# Reading an antibody interface with ferredoxin

The starting design is an antibody Fv that sits across the loops and neighbouring strands of ferredoxin, an electron-transfer protein. All structures and binding effects described here are computed, not measured.

Target: MAKYTIVDKDTCIACGACGAAAPDIYDYDDEGIAFVTLDENKGVVEVPEVLEEDMIDAFEGCPTDSIKVADEPFEGDPLKFE

Starting design: VH: QVQLQESGPGLVKPSETLSLTCTVSGFTNKYDADHWVRQAPGKGLEWLGVIFVLGVTDYNTPFTSRLTISVDTSKNQFSLKLSSVTAADTAVYYCARSHRGAIEHWGQGTLVTVSS VL: EIVLTQSPDFQSVTPKEKVTITCRASQSVSKSLHWYQQKPDQSPKLLIKHASTLVSGIPSRFSGSGSGTDFTLTINSLEAEDAATYYCQQNYGALDTFGQGTKLEIK

Predicted structure:
């Protein structure tokens, strides 16, 4: 089942948890805000299956719920499925 | 030190397909994405689309039916094909590479003229 | 689509003066806003990334600020070589977009 992820950069507090849980998916821009490295935070690249557990850990561990996960592409809108 | 260079025909007839190749030298990492951007004479910059490291493309809305961006990793190249061109597609075409979302590297640009 | 509106479109400026160029986004782009300089017959050059981070090799007279919808590029003491067109660009939304550009000329 396809999984997609995106960071809501407006709510991200730069806590560092998502990059620790899923370093192959999330990293930080020069201002410390998290983003998905796979697609420049567009939410359009299917997450490789081997990384799905790390993605779920980051999703569950985000203190502001800024990490989003869905079965369909976000197309640049972190709130698309809310 | 990443360098990009566009190549391809500078003259294309109306209704035909504009085809360009960008040759990239230097290392590619997981934070990079490759873009096409154009600039009509005397006008501003227009983003055409992107191809990400895993091969997924995203195109600007007016071009979704006419634009194809593809990659040939064996040659360190990515390409643009724009079908059904008109005079409105006359522009300087840039290939470019972003790093963490900012477009840090630009090709020199190549003028493509659409004319009979 | 996120529209970026720059102000002014054109400005004739005197060397050593402070120049301010603004970029307003139609919706929040957080800090995903970048500034480019383009001189005639040249490719764009990245000046400022992520709203405020100065790119290595760019003179310190350039600075950027802002977050969300309102962004500013400042040239603190203009030099003749700074005559160019300046663009903002966002990569927050589904599609990247550029502002319409701001042309600076030397008086």

Numbering is sequential along each chain. Heavy-chain Phe52, Leu54 and Val56 cover target Val45, while heavy-chain Ser98 hydrogen-bonds to target Glu40. Target Lys42 is held by light-chain Asp96 and the backbones of light-chain Asn91 and Gly93.

## Trial 1: arginine and glutamate in place of heavy-chain Lys30 and Ala33; leucine in place of light-chain Tyr92

How do these CDR-H1 and CDR-L3 mutations fare?

Result: Predicted affinity is far lower than the starting design's. No reliable pose emerges to explain it, though the new glutamate might repel target Glu40, which the alanine touches.

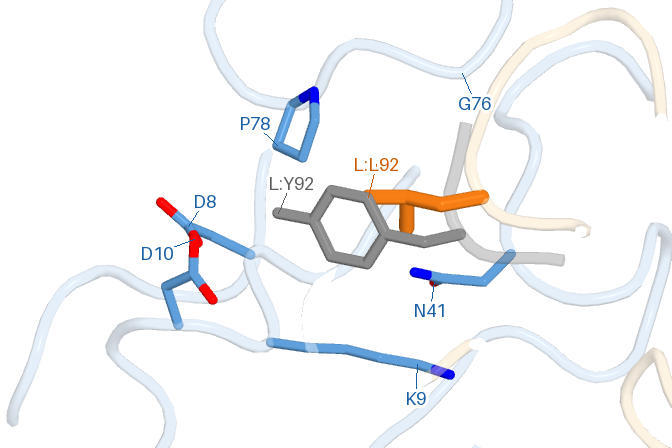
Leucine in place of light-chain Tyr92 near target Lys9 and Pro78, with the old side chain gray, the new orange and the target blue. Each close-up shows one of several predicted models, with close polar atoms joined by dashes; a bond that most other predictions lack is treated as absent in the text.

## Trial 2: tyrosine in place of heavy-chain Leu54; leucine and proline in place of light-chain Ala94 and Leu95

What comes of reshaping CDR-H2 and CDR-L3 together?

Result: Predicted affinity is far higher, making this the running best. Tyrosine keeps target Val45 and reaches Pro48. The new leucine rests against target Lys42, Glu75 and Gly76, which alanine only grazes, while proline makes no lasting contact. Broader packing plausibly outweighs two salt bridges lost elsewhere.

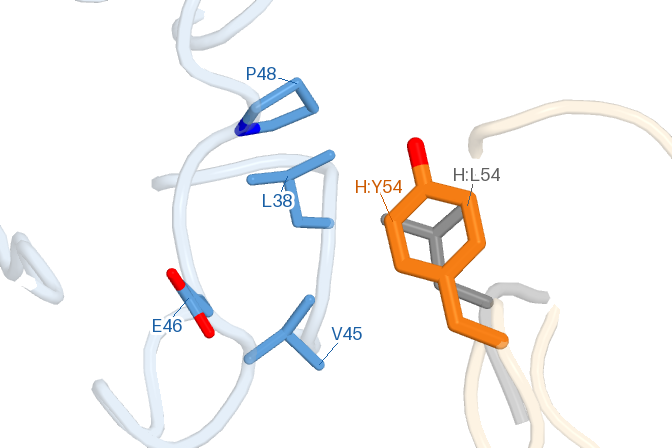
Tyrosine in place of heavy-chain Leu54, near target Val45 and Pro48.

## Trial 3: asparagine in place of heavy-chain Gly101

What does adding a side chain in CDR-H3 do?

Result: Predicted affinity is essentially unchanged, and glycine stays. Asparagine adds packing with target Phe35 and Glu40, perhaps offset by contacts lost at target Lys42.

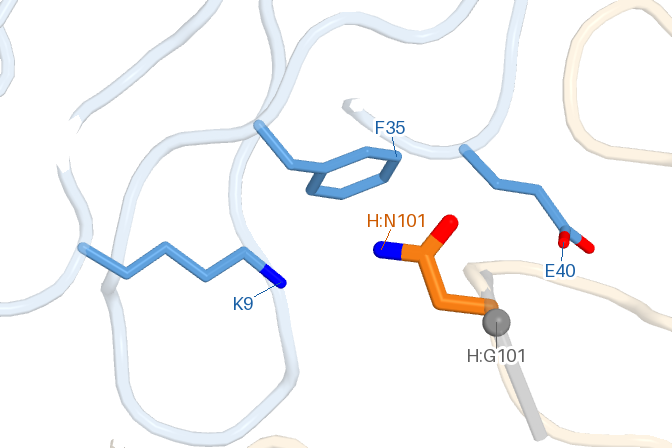
Asparagine in place of heavy-chain Gly101, near target Phe35 and Glu40.

## Trial 4: arginine in place of heavy-chain Phe52

How does a charge compare with a ring in CDR-H2?

Result: The mutation is predicted to weaken binding greatly. Arginine forms a salt bridge with target Glu40, but abandons Val44 and Val45 and brings positive charge near Lys42. The ring's broad, nonpolar face apparently matters more.

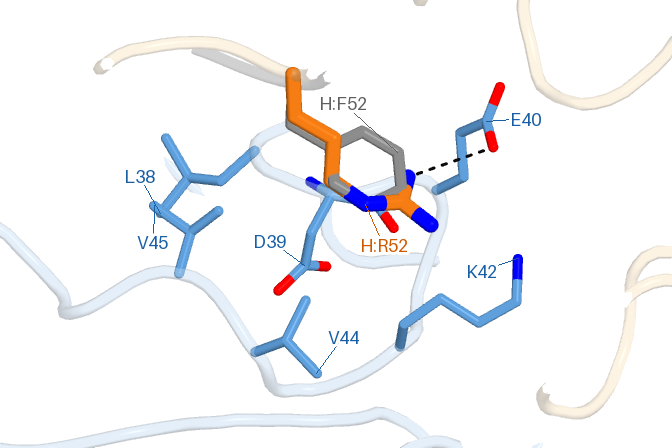
Arginine in place of heavy-chain Phe52, near target Glu40 and Lys42.

## Trial 5: serine in place of light-chain Asn91

What does a smaller polar residue do in CDR-L3?

Result: The design is superior by the score and becomes the running best. Both residues bond to target Lys42 through their backbone, so the benefit may be indirect: the backbones of heavy-chain Arg100 and Gly101 now hydrogen-bond to target Glu40.

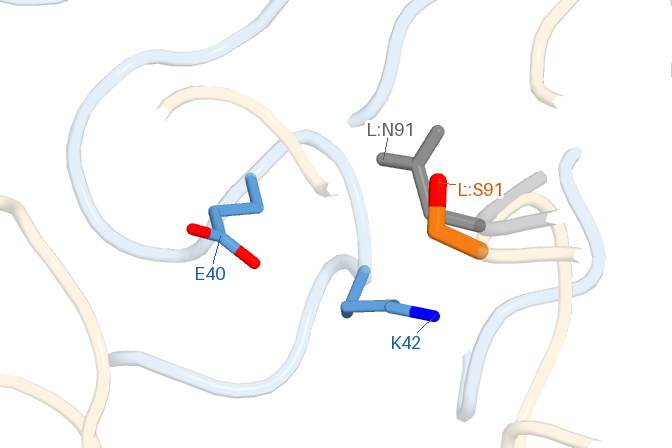
Serine in place of light-chain Asn91, near target Glu40 and Lys42.

## Trial 6: leucine in place of heavy-chain Val53; tyrosine and valine in place of light-chain Ser91 and Tyr92

What follows from redistributing bulk in CDR-H2 and CDR-L3?

Result: Predicted affinity is much lower. The new tyrosine hydrogen-bonds to target Glu40, but heavy-chain Gly101 and light-chain Gly93 lose their backbone bonds. Packing against target Val45 and Pro78 also fades.

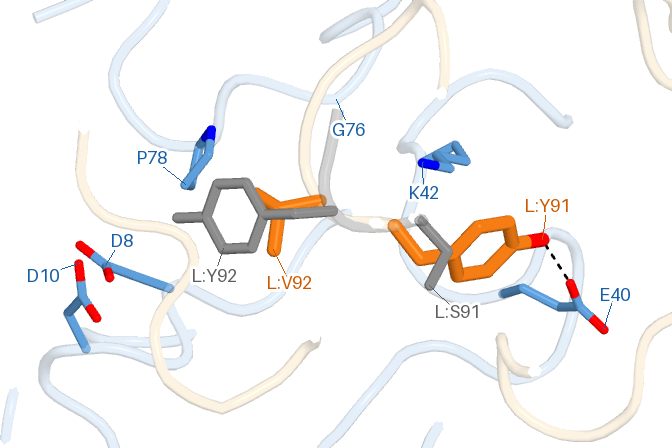
Tyrosine and valine in place of light-chain Ser91 and Tyr92, near target Lys42 and Pro78.

## Trial 7: glutamate in place of light-chain Gly93

How does an acid fare at this CDR-L3 position?

Result: It is far inferior by the score. Glutamate touches target Gly76, but light-chain positions 91 and 93 both lose their backbone bonds to target Lys42. Glycine may permit a loop shape that larger residues disturb.

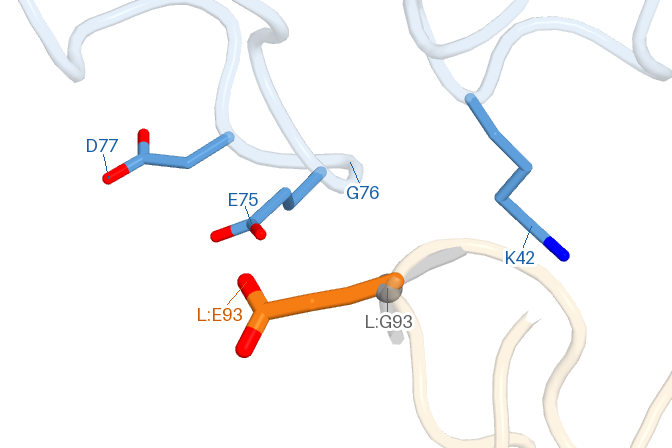
Glutamate in place of light-chain Gly93, near target Lys42 and Gly76.

## Trial 8: tyrosine, alanine and valine in place of heavy-chain Phe52, Val53 and Asp58

What do these CDR-H2 mutations add up to?

Result: The design is about level by the score and is not kept. Tyrosine preserves much of the ring's packing and hydrogen-bonds to target Lys42, while alanine's backbone pairs with target Leu38. Both lose target Val45, possibly cancelling those gains.

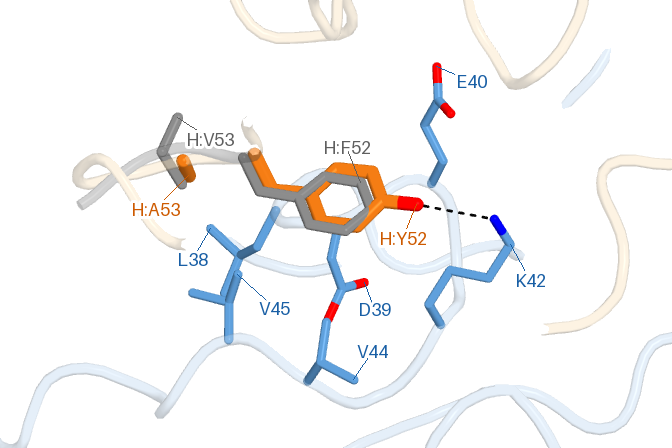
Tyrosine and alanine in place of heavy-chain Phe52 and Val53, near target Leu38 and Val45.

## Trial 9: glutamines in place of heavy-chain Ala33 and His35; asparagine in place of light-chain Gly93

How do amides suit CDR-H1 and CDR-L3?

Result: They are predicted to weaken binding sharply. Heavy-chain Gln33 meets target Glu40, but asparagine trades glycine's bond to target Lys42 for contact with Gly76. This echoes trial 7, although the glutamines may contribute.

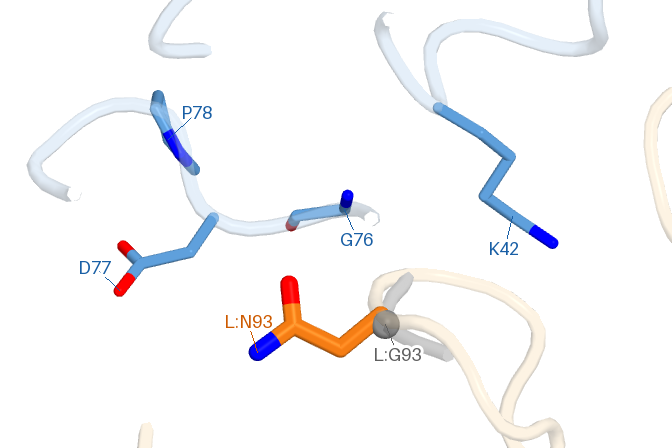
Asparagine in place of light-chain Gly93, near target Lys42 and Gly76.

## Trial 10: serine, alanine and tryptophan in place of heavy-chain Ala33, Val53 and Glu104

What happens when every heavy-chain CDR changes?

Result: Predicted affinity is far lower. Serine bonds to target Glu40 and alanine to target Leu38, while tryptophan stays off the target. Heavy-chain Val56 loses target Val44, but the contacts do not clearly explain so large a drop.

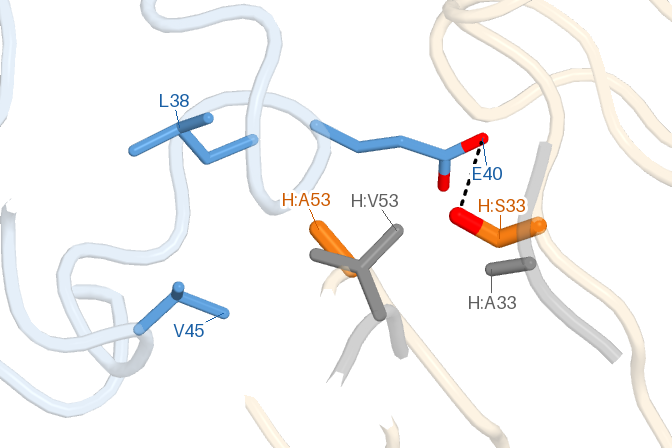
Serine and alanine in place of heavy-chain Ala33 and Val53, near target Glu40 and Leu38.

## Trial 11: glutamate in place of light-chain Ser30

What does negative charge do here in CDR-L1?

Result: It is predicted to weaken binding greatly. Serine only brushes target Lys9 and Asp10, whereas glutamate presses against both. Repulsion from Asp10 is a likely cause, and light-chain Ser28 also loses its hydrogen bond to that residue.

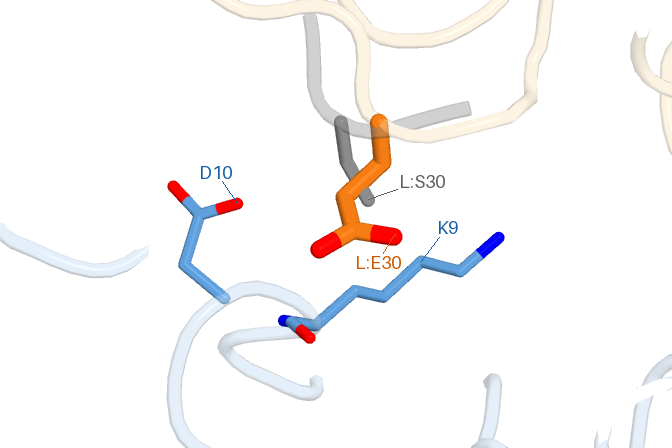
Glutamate in place of light-chain Ser30, near target Lys9 and Asp10.

## Trial 12: isoleucine, glycine and proline in place of heavy-chain Phe52, His99 and Gly101

How does a branched CDR-H2 residue combine with altered CDR-H3 flexibility?

Result: The combination is far inferior by the score. Isoleucine misses target Lys42 and Val44, which the ring reaches. Proline, having no backbone NH, loses glycine's hydrogen bond to target Glu40. Either loss could matter.

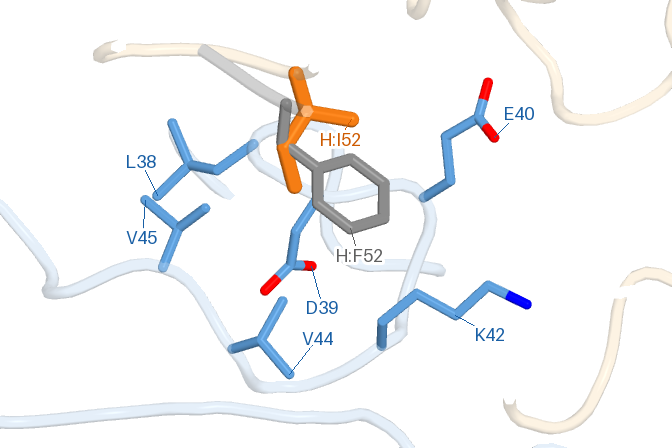
Isoleucine in place of heavy-chain Phe52, near target Asp39 and Val45.

## Trial 13: arginine in place of heavy-chain His35; threonine and tyrosine in place of light-chain Ser30 and Asp96

What do larger residues bring to CDR-H1, CDR-L1 and CDR-L3?

Result: Predicted affinity is much lower. Arginine and tyrosine both engage target Glu40, but the aspartate's salt bridge to target Lys42 disappears. That loss, or threonine's closer approach to target Lys9 and Asp10, may be responsible.

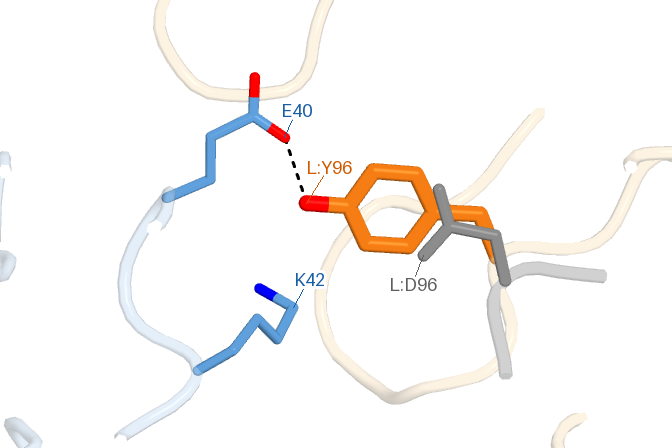
Tyrosine in place of light-chain Asp96, near target Glu40 and Lys42.

## Trial 14: glycine and valine in place of heavy-chain Asn29 and Asp58; aspartate in place of light-chain Ser32

What if CDR-H1 gains a glycine, CDR-H2 sheds an acid and CDR-L1 acquires one?

Result: The set is predicted to strengthen binding and becomes the running best. Aspartate turns a hydrogen bond with target Lys9 into a salt bridge, and valine adds nonpolar contact with target Val44. Both plausibly help; glycine makes no stable contact.

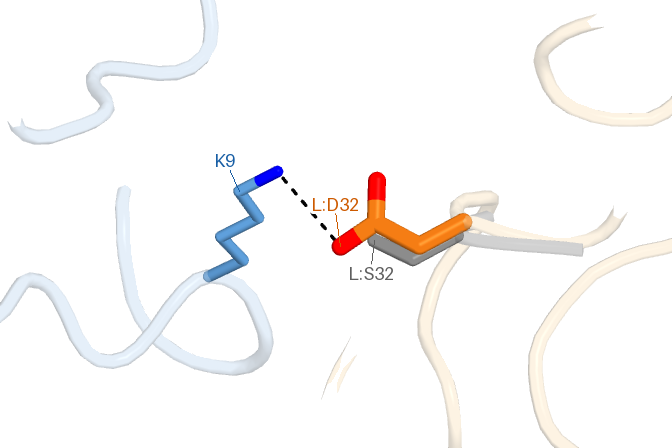
Aspartate in place of light-chain Ser32, near target Lys9.

## Trial 15: arginine in place of heavy-chain Lys30; aspartate and proline in place of light-chain Ser91 and Leu94

How does a more acidic CDR-L3 fare alongside this CDR-H1 mutation?

Result: Predicted affinity is lower. Arginine adds contacts and proline keeps leucine's. Aspartate forms a salt bridge with target Lys42, but light-chain Asp96 loses its own, and the new charge may repel target Glu40.

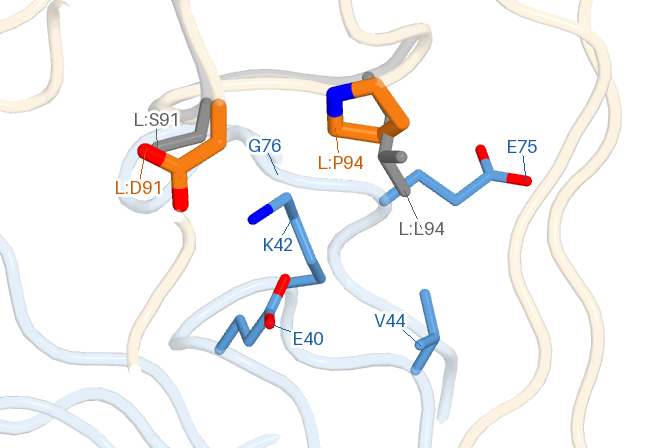
Aspartate and proline in place of light-chain Ser91 and Leu94, near target Glu40 and Lys42.

## Trial 16: histidine and tyrosine in place of heavy-chain Phe52 and Gly101; glutamate in place of light-chain Asp32

What comes of changing CDR-H2, CDR-H3 and CDR-L1 at once?

Result: The design is far inferior by the score. The replaced residues all engage the target, but with no dependable model of the new complex, the cause remains open.

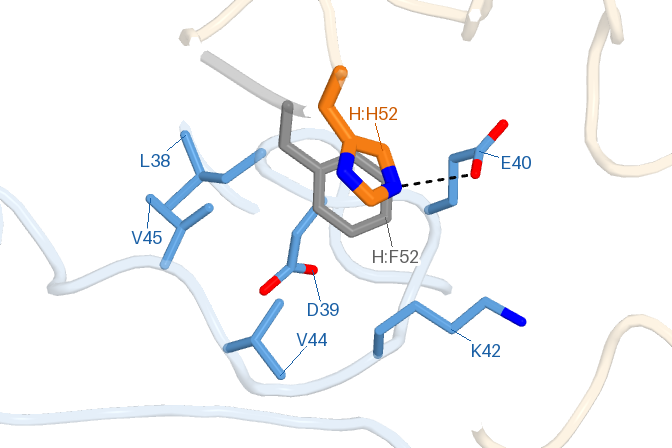
Histidine in place of heavy-chain Phe52, near target Glu40 and Val45.

## Trial 17: tyrosine in place of heavy-chain Phe52; aspartates in place of light-chain Ser91 and Leu94

How does a CDR-H2 hydroxyl combine with acids in CDR-L3?

Result: Together they are predicted to weaken binding. Tyrosine keeps the ring's contacts and adds hydrogen bonds. However, light-chain Asp91 again lies near target Glu40, and leucine's packing with target Lys42 and Gly76 is gone, so the acids are the likelier cause.

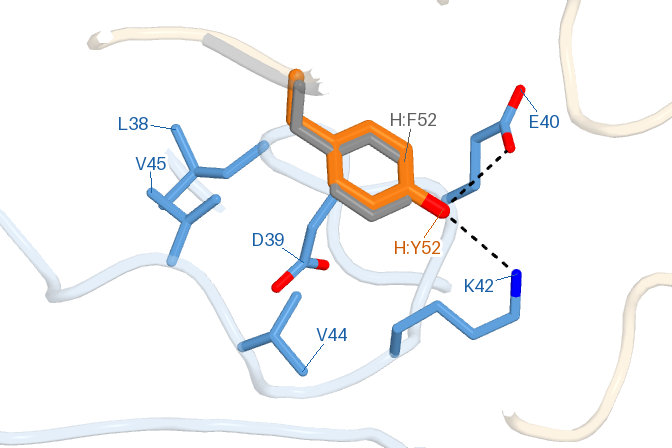
Tyrosine in place of heavy-chain Phe52, near target Glu40 and Lys42.

## The final design

The best design overall comes from trial 14 and also carries the mutations of trials 2 and 5. Its modelled interface is confident, and its predicted affinity is far higher than the starting design's.

Final design: VH: QVQLQESGPGLVKPSETLSLTCTVSGFTGKYDADHWVRQAPGKGLEWLGVIFVYGVTVYNTPFTSRLTISVDTSKNQFSLKLSSVTAADTAVYYCARSHRGAIEHWGQGTLVTVSS VL: EIVLTQSPDFQSVTPKEKVTITCRASQSVSKDLHWYQQKPDQSPKLLIKHASTLVSGIPSRFSGSGSGTDFTLTINSLEAEDAATYYCQQSYGLPDTFGQGTKLEIK

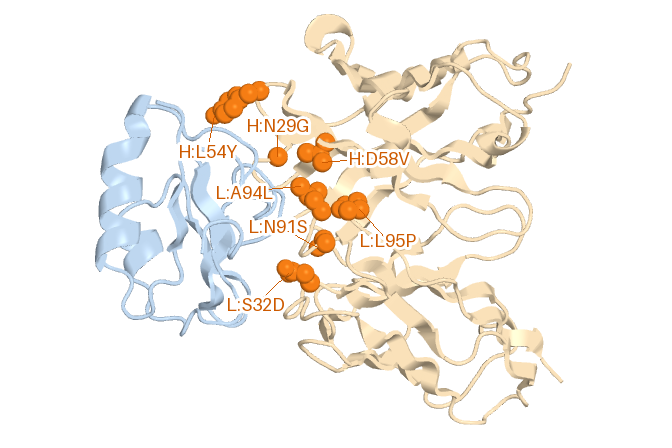
The final complex, with ferredoxin pale blue, the binder pale orange and side chains that differ from the start as orange spheres.

## What ferredoxin wants from a binder

The predictions favor covering target Val44, Val45 and Pro48 with aromatic and nonpolar residues: heavy-chain Phe52, Tyr54, Val56 and Val58. Tyrosine appears tolerable at heavy-chain position 52.

Around target Lys42, they favor small residues at light-chain positions 91 and 93, leucine at 94 and aspartate at 96. Target Glu40 takes hydrogen bonds from heavy-chain Ser98 and the Gly101 backbone, and target Lys9 pairs with light-chain Asp32. Of the retained mutations, only light-chain Ser91 is tested alone.

The predictions disfavor arginine at heavy-chain position 52, replacing light-chain Gly93, and acids at light-chain position 30 and probably 91. On this target Lys9 neighbours Asp10 and Lys42 lies near Glu40, so a charge that attracts one residue can easily repel the other.